# Substitutions in a minibinder against a phage associated protein

The site on this phage associated protein poses a mixed chemical problem. Its helices expose aromatic and aliphatic side chains among acidic ones, so a binder has to cover a greasy surface while leaving nearby carboxylates either solvated or paired. The structures here are computed, and every change in binding is a prediction rather than a measurement.

Target sequence: MNYIHFFSVELPDFMARNNQVAQTLGFGSERYWFWTVDAIAEICKKYHDDELVVKQFGLLFEWLEKQAEGVAQ

Starting design, an 82-residue minibinder: SKKTLDEEIEELKEKYKDHPKELEEALKKIEKFRKSIKKEKKILKKKNGDGQEKLIDEAFDRIMMRMYRKIVRAMEKKIANQ

Folding the sequences together gives this model.
């Protein structure tokens, strides 16, 4: 398992793509959330549903949801 | 102990029964989004298999409740501007 690659490359790349999609689709929109869940699921599958990877994305998704609530959209 | 979405919807109907136009618009949006989530959830579970079922279910439950609250707040603002 390549956790250094996950935290140094995969996760930052996901965040960059997530930010771009948020700008394009609207942060907190239906299409944004569908994209976000699909992207997370694909990465988790790529890492064979590794427990650490899955838990990291669970925490990240919760944080993204809380940020969208703060924007009040 | 927490209210279900269906229970929340029934309370919404009673609370805003005097605003039928705004209520009907909100209910349509809620049901449209609920159907969209149901379809997308099935697609992702089929695509990604059993290992992610809990993650997908929990994420979509959170999304549904957020969008429900967003729709209700928008309806309430519209009513308040009357």
């Amino acid at each position: 398992m390549n956790y250094i690659h996950f935290f140094s490359v995969e996760l930052p790349d996901f965040m960059a793509r997530n930010n771009q999609v948020a700008q394009t689709l609207g942060f907190g929109s239906e299409r944004y959330w569908f994209w976000t869940v699909d992207a997370i699921a694909e990465i988790c599958k790529k890492y064979h549903d590794d427990e650490l990877v899955v838990k990291q994305f669970g925490l990240l998704f919760e944080w993204l949801e809380k940020q969208a609530e703060g924007v009040a959209q | 102990s927490k209210k279900t979405l269906d229970e929340e919807i029934e309370e919404l109907k009673e609370k805003y029964k005097d605003h039928p136009k705004e209520l009907e618009e909100a209910l349509k949006k809620i049901e449209k989004f609920r159907k969209s989530i149901k379809k997308e959830k099935k697609i992702l579970k089929k695509k990604n298999g059993d290992g992610q079922e809990k993650l997908i279910d929990e994420a979509f439950d959170r999304i549904m409740m957020r969008m429900y609250r967003k729709i209700v707040r928008a309806m309430e603002k519209k009513i308040a501007n009357q």

The binder begins with its second helix along target residues Glu30, Phe34, Val37, Asp38 and Glu42. Its third helix covers a patch that includes target Trp33, Val37, Ile40 and Phe61. Each mutant is made from, and compared with, the incumbent, meaning the best design so far. All substitutions are in the binder.

## Glu40→Ile

Glu40→Ile ranks worse than the starting design. Binder Glu40, in the second helix, rests against target Phe34. Isoleucine might seem a natural partner for that ring, but the mutant cannot be placed reliably on the target, so contacts offer no explanation.

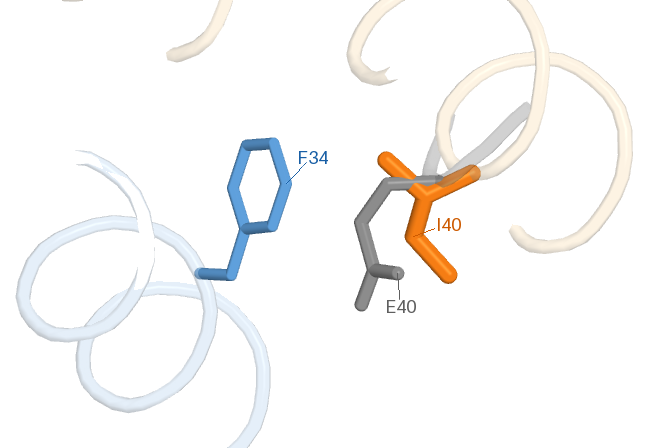
Glu40→Ile near target Phe34, overlaid on the incumbent's pose, with the old side chain gray, the new one orange and target residues blue. Only one of the repeated predictions is pictured each time, with dashes for its possible hydrogen bonds; only those that persist from model to model count as bonds in the text.

## Glu40→Ile, Gln52→Asn and Ala59→Met

Combining Glu40→Ile with Gln52→Asn and Ala59→Met is predicted to diminish binding. In the incumbent's third helix, Gln52 hydrogen-bonds to target Asp49 and Ala59 touches target Val37. The shorter asparagine might not reach its partner, but the mutant's binding mode is uncertain, and Glu40→Ile is already unfavorable alone.

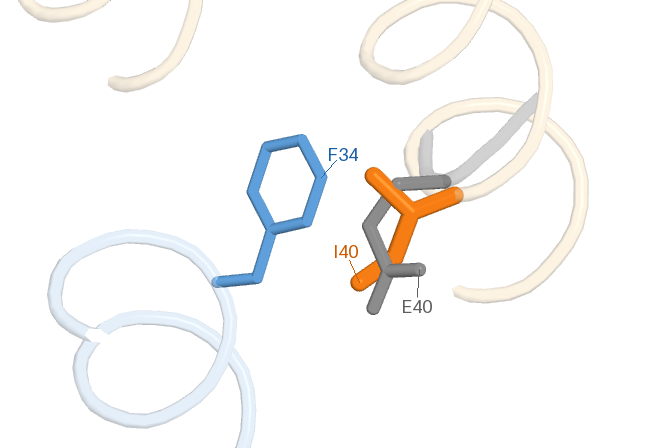
Glu40→Ile beside target Phe34, with this mutant laid onto the incumbent's pose.

## Glu40→Ile, Gly51→Ser and Ala59→Met

The mutant carrying Glu40→Ile, Gly51→Ser and Ala59→Met also ranks worse. Binder Gly51, in the third helix, only grazes target Asp49. No trustworthy complex emerges, and with Glu40→Ile present again, the result says little about the other two substitutions.

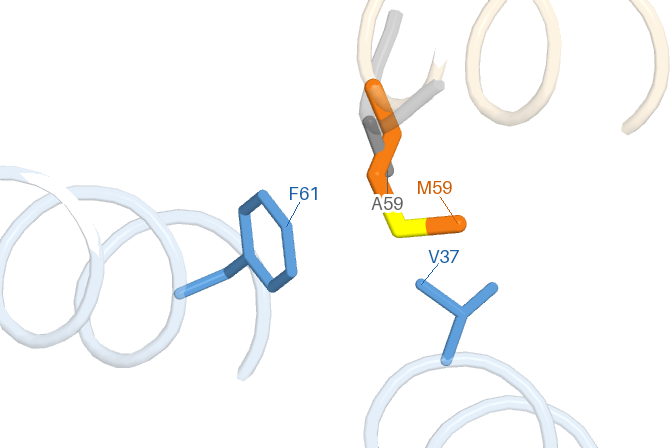
Ala59→Met with target Val37 and Phe61, superimposed on the incumbent's pose.

## Lys47→Tyr and Gly51→Arg

Together, Lys47→Tyr and Gly51→Arg are predicted to diminish binding. Binder Lys47 forms salt bridges from the second helix to target Asp38 and Glu42, which a neutral tyrosine cannot do. Lost charge pairing is a plausible cause, though the new contacts are unresolved and the bulky arginine could also contribute.

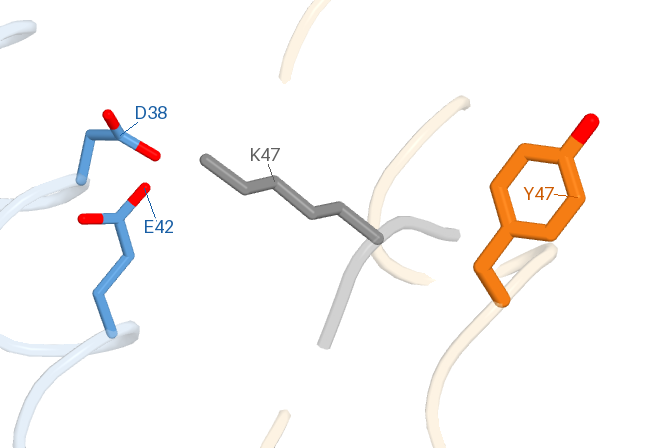
Lys47→Tyr with target Asp38 and Glu42, shown in the incumbent's pose.

## Glu40→Pro and Lys70→Gly

With Glu40→Pro and Lys70→Gly, the design ranks worse. Proline replaces the residue lying against target Phe34, while binder Lys70 has no lasting contact to lose. Proline lacks the backbone NH that a helix uses and glycine adds flexibility, so both binding helices may suffer. There is no dependable model of the complex to check this against.

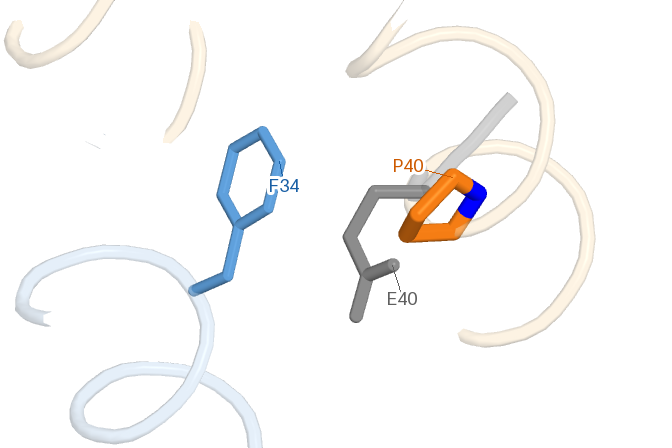
Glu40→Pro next to target Phe34, overlaid on the incumbent's pose.

## Ile37→Leu, Ile63→Phe and Lys70→Ser

Ile37→Leu, Ile63→Phe and Lys70→Ser rank worse as a set. In the incumbent, Ile37 meets target Phe34 and Ile63 sits against target Trp33 and Phe61. Phenylalanine may be too large for the space beside the latter rings, but the mutant's placement is doubtful and no substitution is isolated.

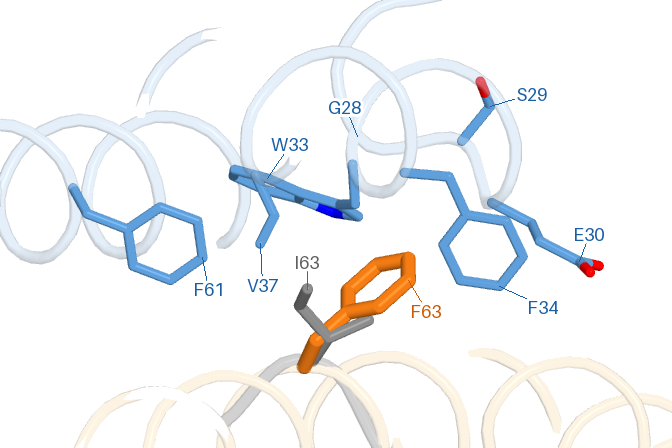
Ile63→Phe in the incumbent's pose, among target Gly28, Ser29, Glu30, Trp33, Phe34, Val37 and Phe61.

## Phe60→Tyr

Phe60→Tyr leaves predicted binding about the same, so the starting design remains the incumbent. Either ring reaches from the third helix to target Phe34 and Val37, and the added hydroxyl finds no hydrogen-bond partner on the target. Elsewhere, binder Arg66 trades its contact with target Glu65 and its salt bridge to Glu69 for packing and a backbone hydrogen bond at target Ala68.

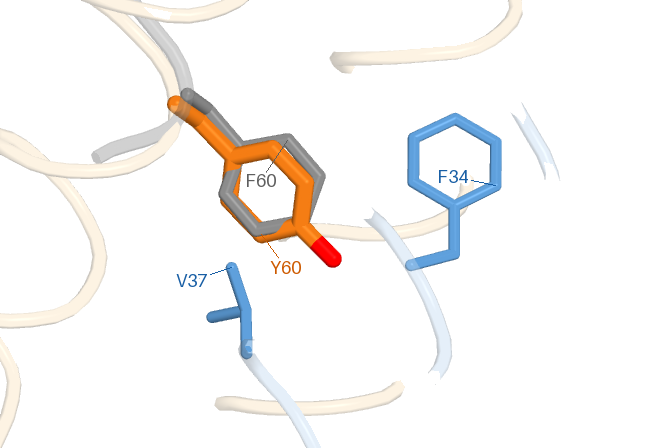
Phe60→Tyr with target Phe34 and Val37.

## Phe33→Met and Asn48→His

The pair Phe33→Met and Asn48→His ranks far better, and this mutant becomes the incumbent. Both positions lie in the second helix. Binder Asn48 only brushes target Ala41, Glu42 and Lys45, whereas histidine hydrogen-bonds to target Asp38 and Glu42 and lies against Ala41 and Glu42. An imidazole offers hydrogen-bond donors and a flat face, which suits an alanine flanked by acids.

Binder Met33, meanwhile, gives up the contact that phenylalanine makes with target Glu30. The contacts suggest histidine as the source of the gain, but neither substitution is tested alone.

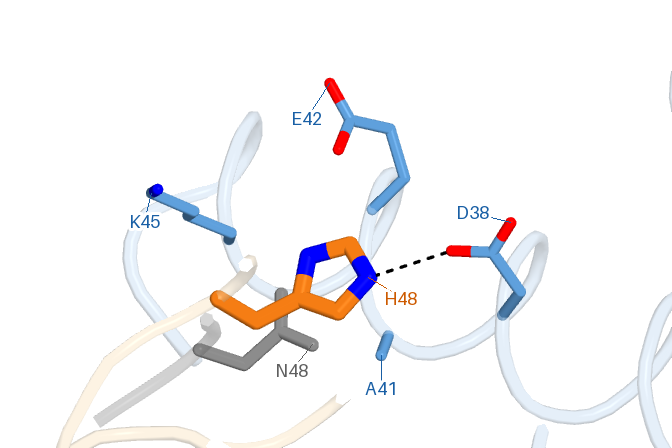
Asn48→His with target Asp38, Ala41, Glu42 and Lys45.

## Ala59→Met

On its own, Ala59→Met is predicted to boost binding, and it is carried forward. Alanine in this incumbent touches target Val37 and Phe61. Methionine keeps both and extends to target Ile40, probably filling hydrophobic space that a methyl group leaves empty. Binder His48 also gains a backbone hydrogen bond to target Lys45. The earlier mutants with this methionine contain Glu40→Ile, which may mask its benefit.

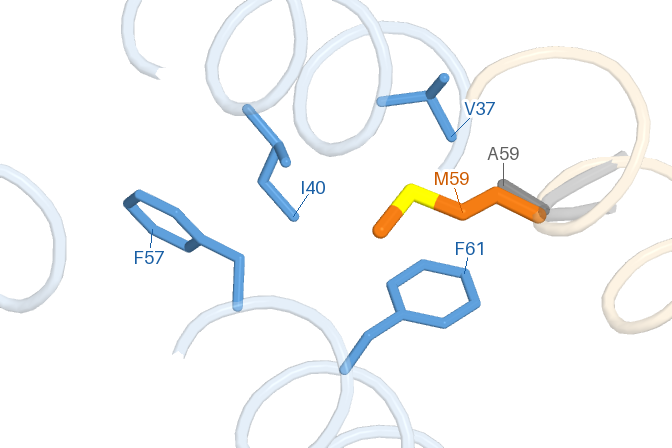
Ala59→Met among target Val37, Ile40, Phe57 and Phe61.

## Leu55→Gly, Phe60→Tyr and Arg62→Lys

Leu55→Gly, Phe60→Tyr and Arg62→Lys together rank far worse. Binder Leu55 covers target Ile40, Ala41 and Cys44, and glycine abandons that patch. Binder Tyr60 keeps the phenylalanine's contacts, while Lys62 stays against target Phe61 but pairs with target Glu62 in place of Glu65. Binder Met67 also loses touch with target Glu30. Removing the leucine is the likeliest cause, since it sacrifices packing and may loosen the third helix, but the other substitutions could share the cost.

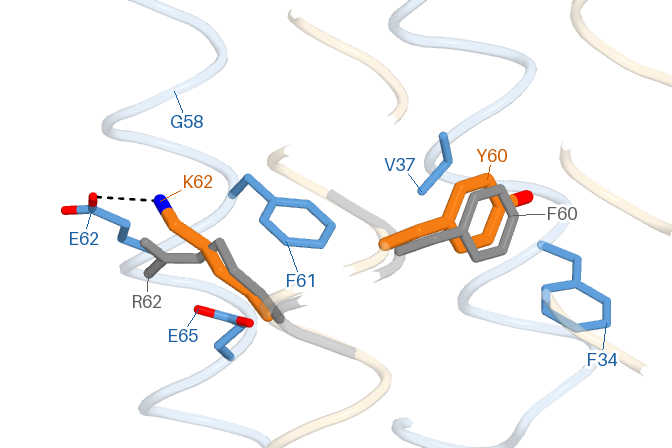
Arg62→Lys and Phe60→Tyr with target Phe34, Val37, Gly58, Phe61, Glu62 and Glu65.

## Arg66→Leu

Arg66→Leu ranks better and joins the incumbent. The arginine forms salt bridges from the third helix to target Glu65 and Glu69. Leucine instead lies against target Trp33 and Glu69, while binder Arg69 takes up a salt bridge to that glutamate and binder Ile56 reaches target Ala41. Covering the tryptophan may be worth more than exposed ion pairs, particularly when a neighbor can supply the charge.

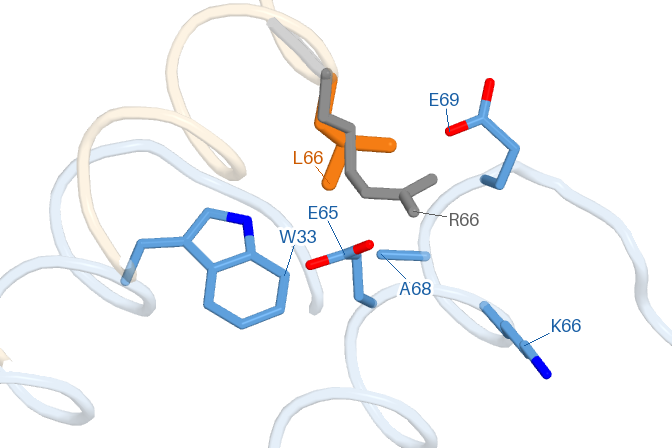
Arg66→Leu with target Trp33, Glu65, Lys66, Ala68 and Glu69.

## Arg62→His

The ranking hardly moves with Arg62→His, and the incumbent stays. Both side chains contact target Phe61 and Glu65, but histidine replaces the salt bridges to target Glu62 and Glu65 with a hydrogen bond to Glu65. Binder Leu55 also slips away from target Ile40 and Ala41. A full positive charge appears dispensable at binder position 62 when packing and a polar contact remain.

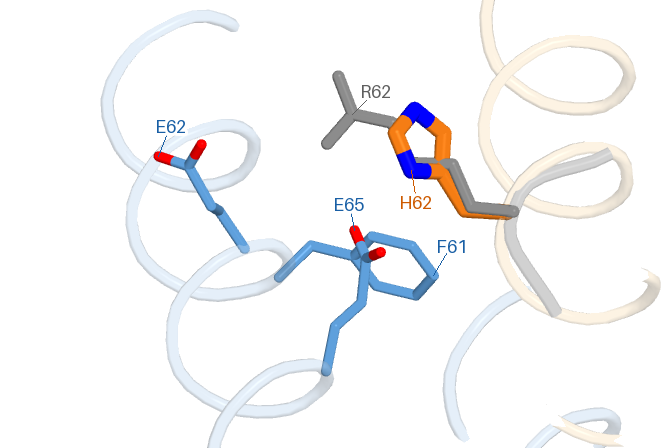
Arg62→His with target Phe61, Glu62 and Glu65.

## Ser36→Tyr and Lys70→Thr

Ser36→Tyr with Lys70→Thr is predicted to diminish binding sharply. Binder Ser36 hydrogen-bonds from the second helix to target Glu30. Tyrosine instead meets target Val37 and hydrogen-bonds to Asp38, and the binder shifts on the target. Binder Ile37 loses target Phe34 and binder Met67 loses target Glu30, although binder Arg73 gains contact with target Glu69.

Binder position 70 makes only glancing contacts before and after. The likelier explanation is that the large ring displaces the binder, and its new contacts fail to repay those lost.

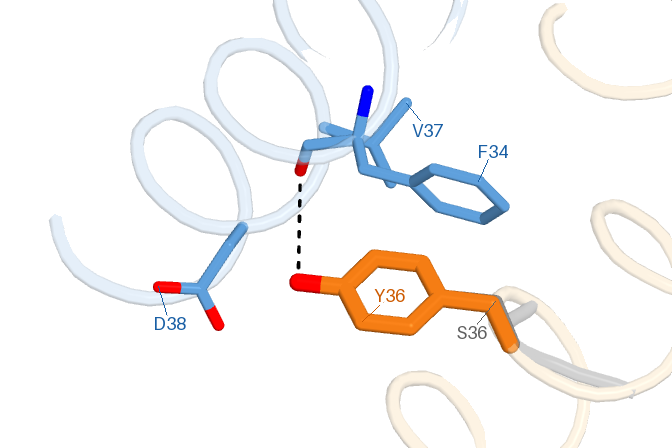
Ser36→Tyr with target Phe34, Val37 and Asp38, the incumbent being laid onto the mutant's pose.

## Ile37→Phe, Phe60→Met and Ile63→Ala

Ile37→Phe, Phe60→Met and Ile63→Ala are jointly predicted to boost binding, and all three are kept. Binder Phe37 retains target Phe34 and adds Glu30, while binder Met60 preserves the contacts with target Phe34 and Val37. Binder Ala63 still touches target Trp33 but no longer Phe61. Nearby, binder Met67 gains target Ser29, and binder Arg62 loses its salt bridge to target Glu62.

One side chain grows as two shrink, which may let the helices fit more comfortably around the target's aromatic rings. The gain cannot be assigned to any one of them.

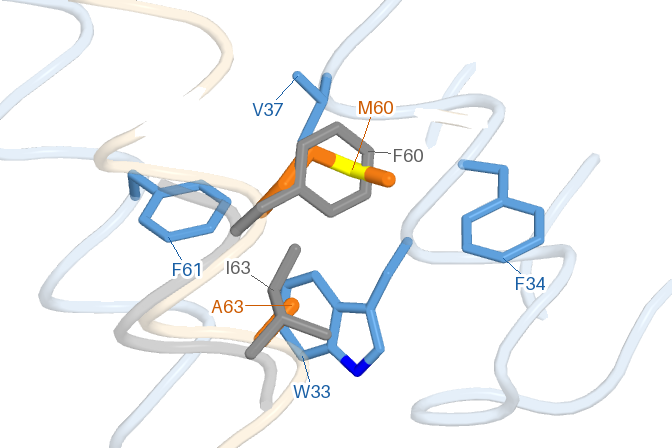
Phe60→Met and Ile63→Ala with target Trp33, Phe34, Val37 and Phe61.

## Phe37→Ile, Lys54→Glu and Ala63→Val

A mutant with Phe37→Ile, Lys54→Glu and Ala63→Val ranks about level with the incumbent and is not retained. Isoleucine keeps target Phe34 but drops Glu30, valine touches target Trp33 as alanine does, and binder position 54 stays out of steady contact. Binder Arg73 gains a salt bridge to target Glu69, while binder Leu55 loses target Ile40. Unless opposing effects cancel, the binder needs neither a ring at 37 nor strictly alanine at 63.

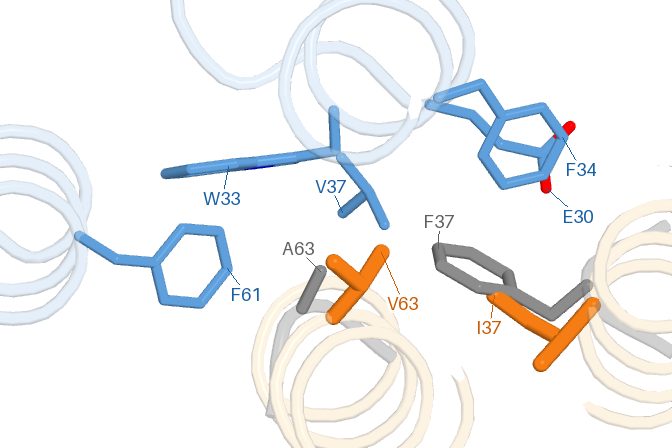
Ala63→Val and Phe37→Ile with target Glu30, Trp33, Phe34, Val37 and Phe61.

## Gln52→Met and Lys77→Asp

Predicted binding is essentially unchanged by Gln52→Met and Lys77→Asp, so neither is adopted. Binder Gln52 leans on target Lys45 and hydrogen-bonds to Asp49. Methionine gives up that bond and lies along target Ala41, Cys44 and Lys45, apparently an even trade. Binder position 77 has no persistent target contact with either charge.

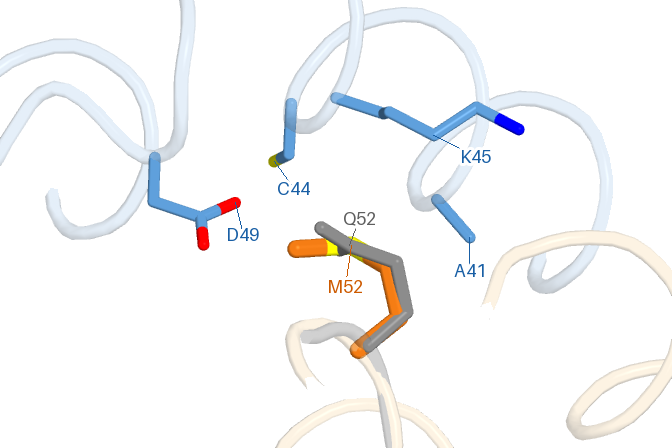
Gln52→Met with target Ala41, Cys44, Lys45 and Asp49.

## His48→Phe, Met59→Ile and Leu66→Tyr

His48→Phe, Met59→Ile and Leu66→Tyr give a mutant that ranks far worse. Phenylalanine occupies the histidine's patch but loses its hydrogen bonds to target Asp38 and Lys45. Isoleucine meets the same residues as methionine. Tyrosine stays on target Trp33 and Glu69, leaves Glu65, and extends to Gly28 and Ala68, hydrogen-bonding to the latter's backbone.

Binder Arg69 and Arg73 gain salt bridges, but binder Leu55 loses target Ile40 and Ala41, and binder Ile56 also loses Ala41. Covering a carboxylate without a donor and loosening the central packing could both be costly, though the individual effects are not separated.

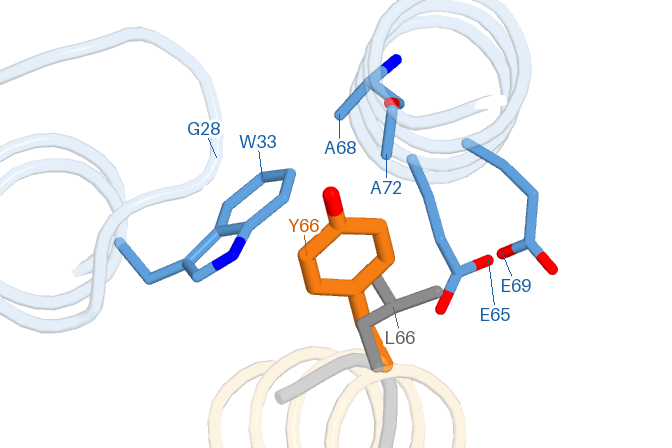
Leu66→Tyr with target Gly28, Trp33, Glu65, Ala68, Glu69 and Ala72.

## Met60→Tyr

Met60→Tyr is predicted to diminish binding, so methionine stays. Both residues contact target Phe34 and Val37. Farther away, binder His48 loses its hydrogen bond to the backbone of target Asp38, and binder Gln52 gains contact with target Ala41. The local contacts do not explain the drop. Since tyrosine matches phenylalanine in the starting design, a flexible chain may fit here better than either ring, at least with the present neighbors.

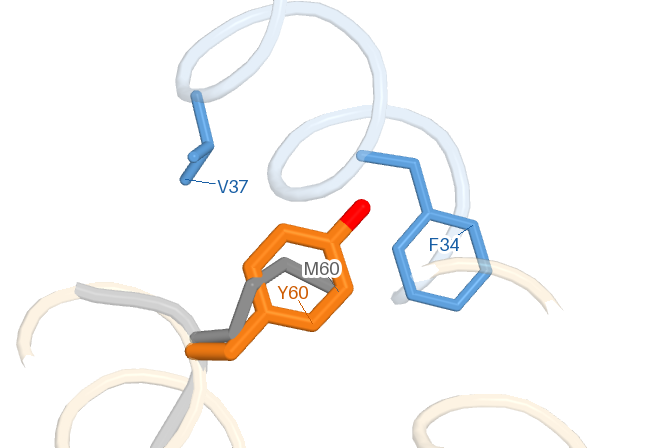
Met60→Tyr with target Phe34 and Val37.

## Gly51→Ser and Tyr68→Phe

Gly51→Ser and Tyr68→Phe make no clear difference to the ranking, and the incumbent stands. Serine skims target Asp49 just as glycine does, and neither ring at binder position 68 engages the target steadily. Binder Gln52 picks up target Ala41. Both substituted positions seem peripheral enough to tolerate small changes.

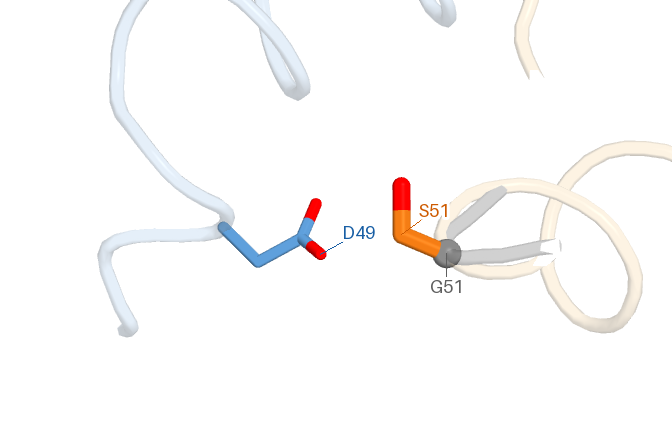
Gly51→Ser near target Asp49.

## The resulting design

The best design overall carries Phe33→Met, Ile37→Phe, Asn48→His, Ala59→Met, Phe60→Met, Ile63→Ala and Arg66→Leu. It ranks far better than the start, and its interface is predicted with confidence.

Final sequence: SKKTLDEEIEELKEKYKDHPKELEEALKKIEKMRKSFKKEKKILKKKHGDGQEKLIDEMMDRAMMLMYRKIVRAMEKKIANQ

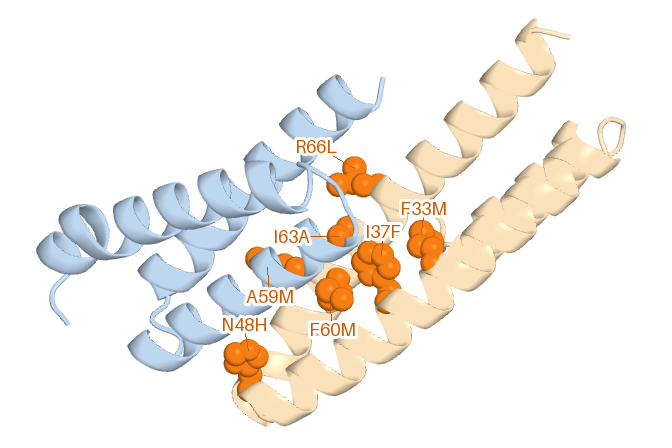
The whole final complex, with the target pale blue, the binder pale orange and side chains that differ from the start as orange spheres.

## What this target wants from a binder

The predictions favor a hydrophobic stripe along the binder's third helix. Leu55 covers target Ile40, Ala41 and Cys44, and the long Met59 reaches target Val37, Ile40 and Phe61. The binder's flexible Met60 meets target Phe34 and Val37, while a small residue at 63 and leucine at 66 cover target Trp33. From the second helix, isoleucine or phenylalanine at 37 adds contact with target Phe34.

Around that stripe, the predictions favor partners for the target's acids: binder His48 and Lys47 at target Asp38, the small Ser36 at target Glu30, arginine or histidine at binder position 62 by target Glu65, and binder Arg69 at target Glu69. Binder positions 51, 52, 54, 68 and 77 appear to allow some variation.

The predictions disfavor isoleucine in place of binder Glu40 and tyrosine in place of Met60. On the less direct evidence of combined substitutions, they also argue against proline or glycine replacements within the binding helices, large rings at binder positions 36 and 63, and removing the charge at 47 or the hydrogen-bonding side chain at 48.